User: The target is a methyltransferase small domain-containing protein from a Thermoproteota archaeon.

Target sequence: MLVSYRGLRFYVSSLVYKPSDDTFLLADCIPSKVDGRVLDLGTGCGILAVLAALRGASHVVGVDINPHAMICLLGNARAHGVLDRVEFRLGSLFQPLKRGERFNLILFNPPYLPVEWSGRLEDAAWAGGRRGRRLIDPFISEVGRWLTPGGRALMVQLEKNGIDESLRRAEEAGLSARVVSERKLFFERLVVLELSRR

Starting antibody Fv, numbered sequentially along each chain: VH: QVQLVQSGSEVKKPGASVTVSCKASGYTFTKDNIHWVRQAPGQGLEWIGWINPSNGDTNYGQKFEDRVSMTRETSISTAYMELRSLRSDDTAVYYCLTDILYGGQIYTYWGQGTLVTVSS VL: DIQMTQSPSTLSASVGDRVTITCRASQTVKIYVAWYQQKPGKAPNILIYKASNLQNGVPARFSGGGSGTEFTLTISGLQPDDFATYYCQQDYSEPWTFGQGTKVEIK

The two are predicted to dock like this:
């Protein structure tokens, strides 16, 4: 199927999470000019990775545990003329990163729904475990070591995942954190947190 | 086949400088950081820092920050480490190394080492 | 700086033995520990990365474990080629630091 974002079109396989309001809220937070290296965790169809490349990123690494995401990411990167700057890596969070890698921008739309993960690949995109924090907590705990000194990370979560808990964990990890965007849905409030090194 | 080939051994006096080179082949030189590590005779290993060959960004261990410079020449796929104001306790084998992601796995390749001897 | 402390410093063993080398970090390094083997006059060779991942081409008798501050390298069924010095290394925080080394010798 095809998904549109601000006049750009992206292929989404039936085996990959379809971009929704959470993805678009995060996309709206990507700077109009992006410099340096970008990491897109849970890249899915690659819409955020391709967008970062189109906005000037010199290199973009898309990470996903779903190998079908590779086909979507690379196909969309080719269709938008940015294939030479986009790379896919199979893994979860920071597992496929090499020693000493640093990124100017890190993007993460985690699985934040408060349901236990069955272990099935198709559920990995939304199953956030207890209080939806299965991947939020390890992300906040580790992201600082992968940022350049001036780099920042953008993460989506629900208000009910615990905004104050995310801010506290960021402080414990030596990070500055703040809410930079939000969207009110019928039953929920989405936020984007920005994290940076102190 | 990935290979890192370093310059030959050097003998220096205290106060001098040394530059060790590391020539890469078998992969895209600009895609992966070059790390430098040293080992004094009969001692363990000590990390010095890294350089990103694509843009020249460096990160040095605090112990070396005021005495080391890392550079590269991308046209010949070569990284350089200069250590200044040499002392006798800088006598060591100096290694370059890189991590390569290939087929979903990380591989680490080391240069053969360069002995630097500092004696008066 | 994060200090890495290996034990034992020297280990005497026979071919066929199971040996375990321990590495302790002065603060959490999560999973970011590598293990190296070094023979005299040669560069170190990586055995294990990210605590438990066996480098391709390394014999299956080598295994790594641990997280946080406590890590192990185990050799099950020690071979003549395994008599060497072993180092752990953390890459969680810069400067990267190595353990003092463990020399595995023939009993």
């Amino acid at each position: 199927m095809l998904v549109s974002y601000r006049g750009l079109r992206f292929y989404v396989s039936s085996l990959v999470y379809k971009p929704s309001d959470d993805t678009f809220l995060l996309a709206d937070c990507i700077p109009s000019k992006v410099d340096g290296r970008v990491l897109d965790l849970g890249t899915g169809c690659g819409i955020l990775a391709v967008l970062a490349a189109l906005r000037g990123a010199s290199h973009v690494v898309g990470v996903d545990i779903n190998p079908h995401a590779m086909i979507c990411l690379l196909g969309n990167a080719r269709a938008h003329g940015v294939l030479d700057r986009v790379e896919f890596r199979l893994g979860s969070l920071f597992q496929p990163l090499k020693r000493g890698e640093r990124f100017n921008l890190i993007l993460f739309n985690p699985p934040y729904l408060p349901v236990e993960w069955s272990g099935r690949l198709e559920d990995a995109a939304w199953a956030g475990g207890r209080r939806g924090r299965r991947l939020i907590d390890p992300f906040i705990s580790e992201v600082g070591r992968w940022l350049t000194p001036g780099g920042r990370a953008l993460m989506v979560q629900l208000e009910k995942n615990g905004i104050d808990e995310s801010l506290r964990r960021a402080e414990e990890a030596g990070l500055s954190a703040r809410v930079v965007s939000e969207r009110k849905l019928f039953f929920e409030r989405l936020v984007v947190l920005e994290l940076s090194r102190r | 086949q990935v290979q890192l080939v370093q310059s030959g051994s050097e003998v220096k006096k205290p106060g001098a400088s040394v530059t060790v080179s590391c020539k890469a082949s078998g992969y895209t030189f600009t895609k992966d950081n070059i790390h430098w590590v040293r080992q004094a005779p009969g001692q363990g290993l000590e990390w010095i820092g890294w350089i990103n060959p694509s843009n020249g960004d460096t990160n040095y261990g605090q112990k070396f920050e005021d005495r080391v410079s890392m550079t590269r020449e991308t046209s010949i796929s070569t990284a350089y480490m200069e250590l200044r104001s040499l002392r006798s306790d800088d006598t060591a084998v100096y290694y370059c190394l890189t991590d390569i992601l290939y087929g979903g796995q990380i591989y680490t390749y080391w240069g053969q080492g360069t002995l630097v001897t500092v004696s008066s | 700086d994060i200090q890495m402390t290996q034990s034992p410093s020297t280990l005497s063993a026979s071919v066929g033995d199971r040996v375990t080398i321990t590495c302790r970090a002065s603060q959490t390094v999560k999973i970011y520990v590598a293990w190296y083997q070094q023979k005299p006059g040669k560069a170190p060779n990586i055995l294990i990365y990210k605590a438990s991942n066996l480098q391709n081409g390394v014999p299956a008798r080598f295994s790594g474990g641990g997280s946080g501050t406590e890590f192990t390298l185990t050799i099950s069924g020690l071979q003549p080629d395994d008599f060497a010095t072993y180092y752990c290394q953390q890459d969680y925080s810069e400067p990267w630091t190595f353990g003092q080394g463990t020399k595995v010798e023939i009993k």

Advisor: All structures and binding outcomes here are computed predictions, not measurements.

User: Does VH L101D leave binding unchanged?

Advisor: No, predicted binding falls sharply. VH L101 packs against target R89. Aspartate could in principle pair with arginine, yet no reliable pose emerges, suggesting that a larger, uncharged side chain suits this spot.

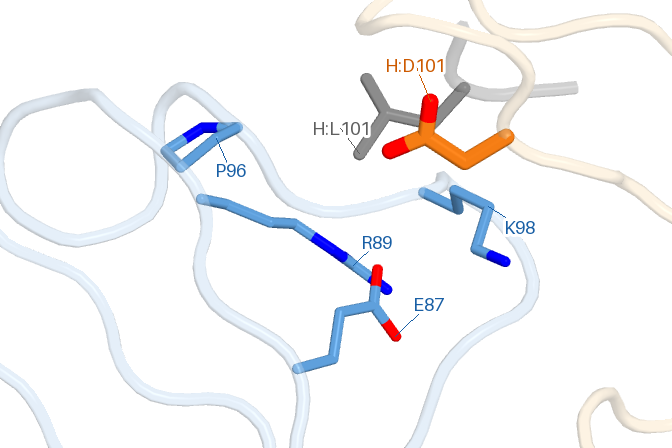
VH L101D near target E87, R89, P96 and K98, with the old side chain gray, the new one orange and target residues blue. In every panel, a dashed line is a polar contact in that particular model; some don't hold up in repeat predictions, and the text doesn't count them.

User: Do VL K30R and D91E push affinity up or down?

Advisor: Far down, the model predicts. VL K30 hydrogen-bonds to target S141, while VL D91 forms salt bridges with target R99 and R145. Both charges survive, but the pose becomes uncertain, perhaps because a longer side chain fits poorly.

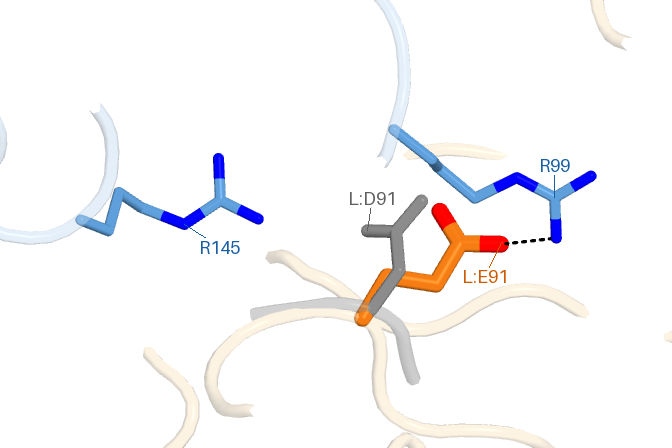
VL D91E with target R99 and R145.

User: Does the variant with VH N59L and VL Q89K hold on more tightly?

Advisor: Seemingly not; its predicted grip loosens greatly, with no dependable pose. VH N59 only grazes target R102, but VL Q89 hydrogen-bonds to target R99, where lysine would probably face repulsion.

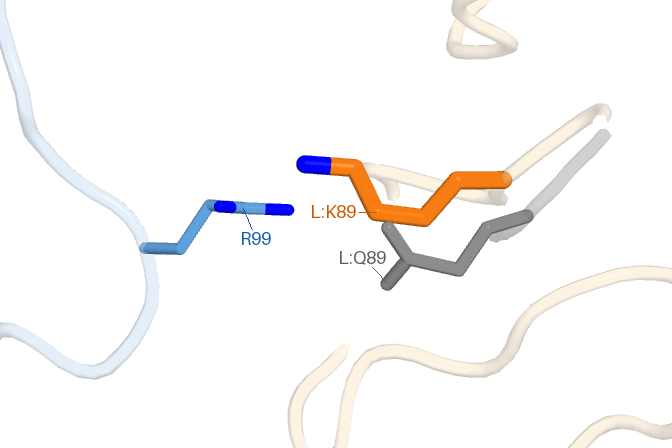
VL Q89K, overlaid on the earlier pose, with target R99.

User: Are VH H35R and VL Y32S an upgrade over the reference, our best design so far?

Advisor: No, a large predicted downgrade that leaves the pose unresolved. VL Y32 hydrogen-bonds to target E142 and packs against it, R145 and W146, a surface serine is probably too small to cover. VH H35R also adds positive charge near target R99.

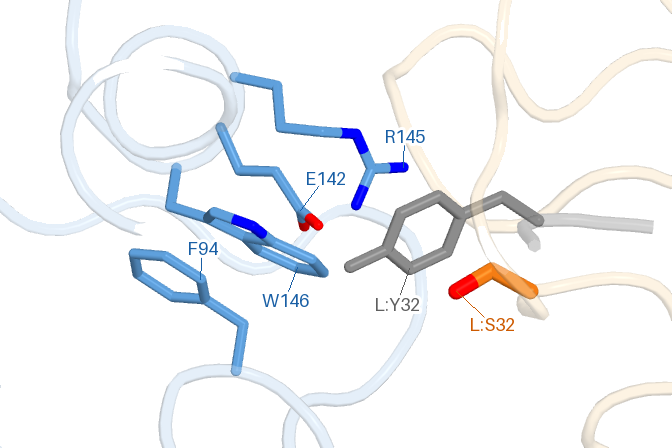
VL Y32S, overlaid on the earlier pose, with target F94, E142, R145 and W146.

User: Do VH T108L and VL Y32L leave binding unchanged?

Advisor: No, computed binding drops steeply, without a convincing pose. VH T108 only brushes target R99. Leucine at VL 32 lacks tyrosine's flat ring, plausibly the greater loss, though the mutations aren't separated.

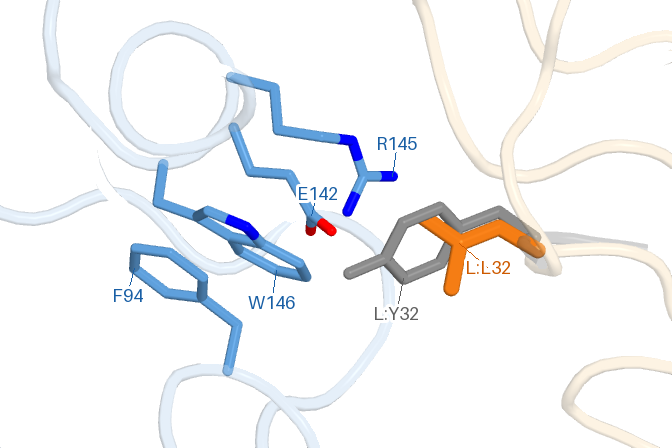
VL Y32L, overlaid on the earlier pose, with target F94, E142, R145 and W146.

User: Which way do VL K50E and W96G move affinity?

Advisor: Strongly down in the prediction, with no settled pose. VL K50 hydrogen-bonds to the backbone of target Q95 and L97, and glutamate cannot donate such bonds. Glycine removes the ring that packs against target R99. Either loss could be responsible.

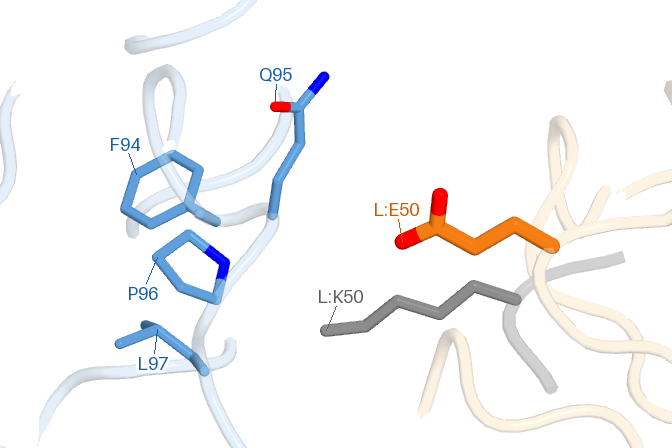
VL K50E, overlaid on the earlier pose, with target F94, Q95, P96 and L97.

User: Do VH L97V and VL W96F tighten the hold?

Advisor: Seemingly yes; predicted binding improves, making this the reference. VL F96 keeps the packing against target R99 and adds G100, while VH 97 goes from grazing R99 to no consistent contact. VH H35 now packs against R99, though VL D91 loses its salt bridge to target R145. Smaller side chains may let R99 settle better.

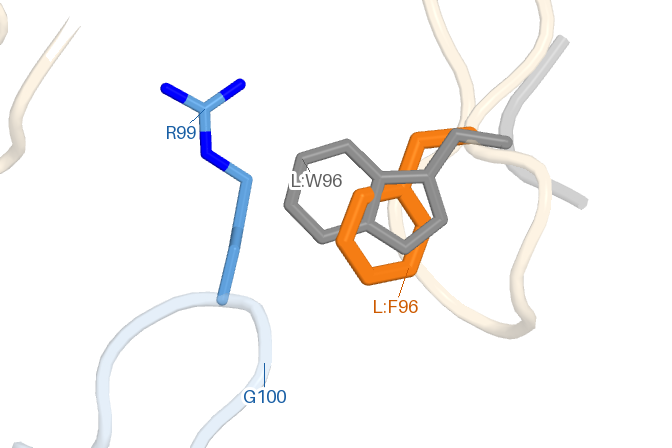
VL W96F with target R99 and G100.

User: Are VL Y32L and S93R an upgrade?

Advisor: No, a severe predicted downgrade, lacking a credible pose. The ring at VL 32 is again removed, and VL S93, which skims target R145, becomes a potentially repelling arginine.

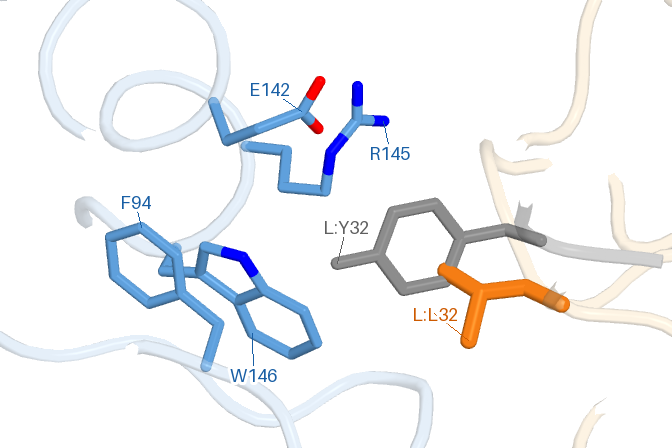
VL Y32L with target F94, E142, R145 and W146.

User: Is binding unchanged by VL K30G and E94D?

Advisor: No, it is predicted to fall heavily, and the pose is uncertain. Glycine gives up the hydrogen bond from VL K30 to target S141. VL E94 forms a salt bridge with target R102, which the shorter aspartate may struggle to reach.

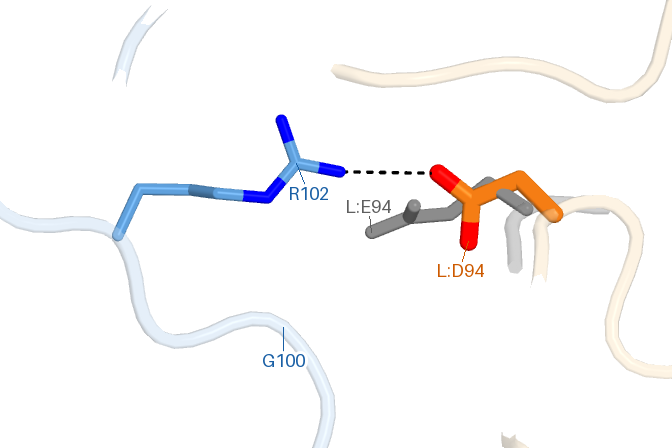
VL E94D with target G100 and R102.

User: What is your view of affinity with VH N52R and VL D91W, up or down?

Advisor: Far down, with no trustworthy pose in the model. Tryptophan removes the VL D91 charge that pairs with target R99 and may crowd it. VH N52 lightly touches target R37, so arginine there could add repulsion.

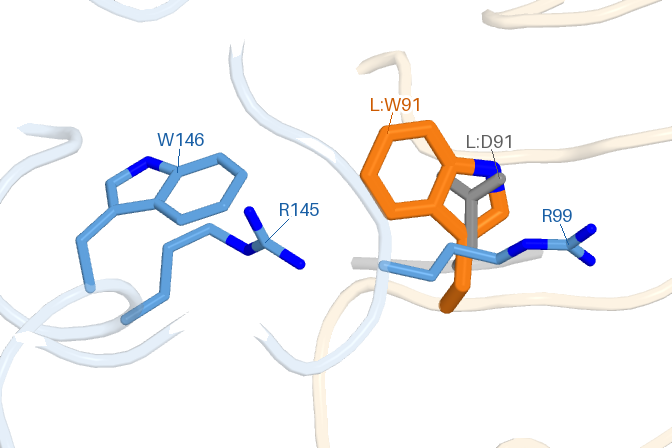
VL D91W with target R99, R145 and W146.

User: Does the VL K30D and Y32W variant grip more tightly?

Advisor: Seemingly yes; it is predicted to bind better and becomes the reference. VL W32 keeps the packing against target W146 and adds target L97, suggesting that a broad ring suits this hydrophobic patch. The old bonds to target S141 and E142 go, and VL D30 makes no lasting contact, so neither bond looks essential.

Elsewhere, VL Y92 gains a hydrogen bond to target E142, VH W50 packs against target R102, and VH D99 trades packing on target K98 for a backbone hydrogen bond. VH H35 loses its hold on target R99. Neither mutation can take sole credit.

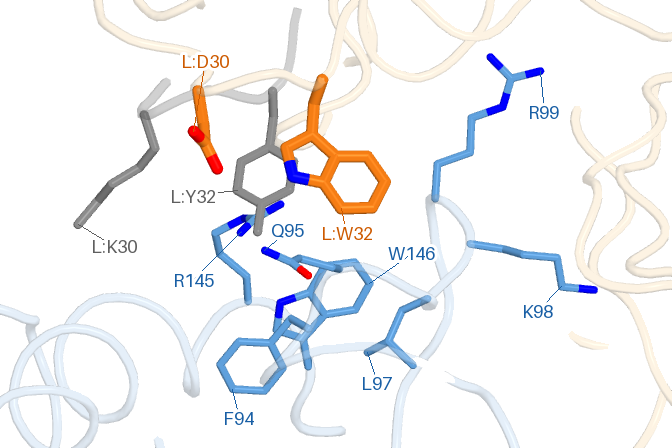
VL Y32W and K30D with target F94, Q95, L97, K98, R99, R145 and W146.

User: Do VH D99V and VL Y92G improve on the reference?

Advisor: No, they are a major predicted downgrade, with no clear pose. Valine cannot make the salt bridge from VH D99 to target R99, and glycine removes the ring lying against target E142 and R145. Both losses may matter.

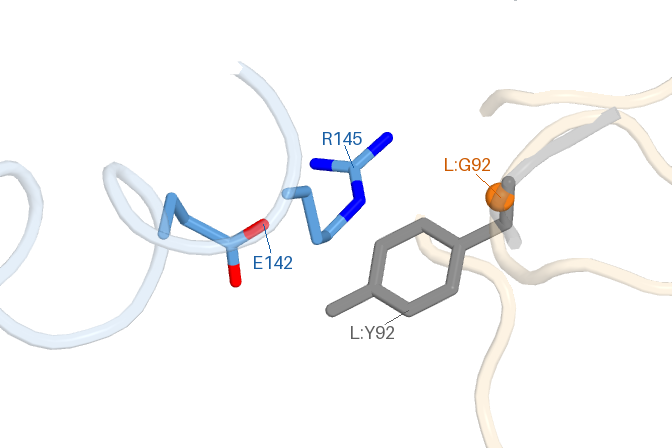
VL Y92G, overlaid on the earlier pose, with target E142 and R145.

User: Do VH V97D and VL Y92W leave binding unchanged?

Advisor: No, predicted binding goes down. VH D97 gains a salt bridge to target R99, and VH H35 packs there again, but VL Y36 loses its hydrogen bond to R99 and VH L101 its packing on target K98. VL W92 keeps target R145 but loses E142. Another acid may disturb an arginine already well supplied with partners.

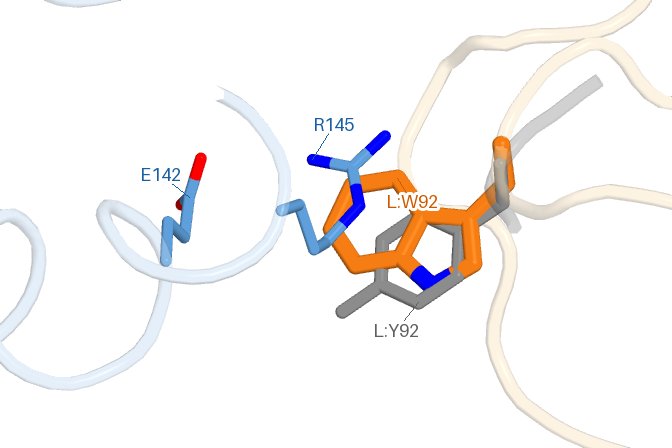
VL Y92W with target E142 and R145.

User: Does VH L101Y push affinity up or down?

Advisor: Up, by prediction, so it is carried forward. Leucine packs against target R89 and K98; tyrosine keeps R89 and hydrogen-bonds to the backbone of target L90, apparently combining bulk with a useful polar tip. The backbones of VH T30 and K31 gain hydrogen bonds to target R37, and K31 packs against target H59, although VL Y92 loses target E142.

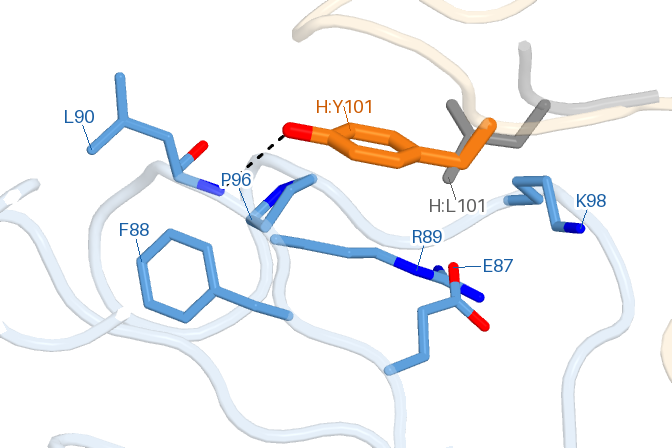
VH L101Y with target E87, F88, R89, L90, P96 and K98.

User: Which design is best overall, and what does this target want?

Advisor: The design with VH L97V and L101Y plus VL K30D, Y32W and W96F is best. It has a confidently modelled interface and far better predicted binding than the start.

Final sequence: VH: QVQLVQSGSEVKKPGASVTVSCKASGYTFTKDNIHWVRQAPGQGLEWIGWINPSNGDTNYGQKFEDRVSMTRETSISTAYMELRSLRSDDTAVYYCVTDIYYGGQIYTYWGQGTLVTVSS VL: DIQMTQSPSTLSASVGDRVTITCRASQTVDIWVAWYQQKPGKAPNILIYKASNLQNGVPARFSGGGSGTEFTLTISGLQPDDFATYYCQQDYSEPFTFGQGTKVEIK

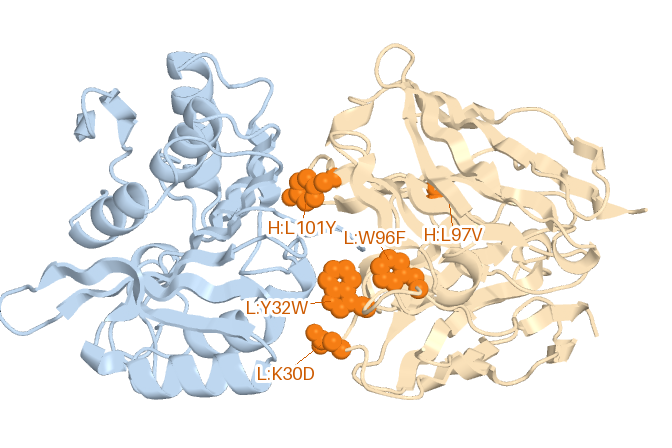
The final complex, with the target pale blue, the binder pale orange and side chains differing from the start as orange spheres.

The predictions favor surrounding target R99 with aspartates at VH 99 and VL 91, hydrogen-bonding partners in VL Y36 and Q89, and packing from VH H35 and VL F96. They retain VH D32 for target K98, VL E94 for target R102, and VL K50 for the backbone of target Q95 and L97. They also favor rings: VH Y101 against target R89, VL W32 against target W146, and VL Y92 against target R145.

They argue against shortening VH 101 to aspartate. Less certainly, since these mutations come in pairs, they disfavor stripping out rings, resizing the paired acids, placing positive charges beside target arginines, or crowding target R99 with another acid.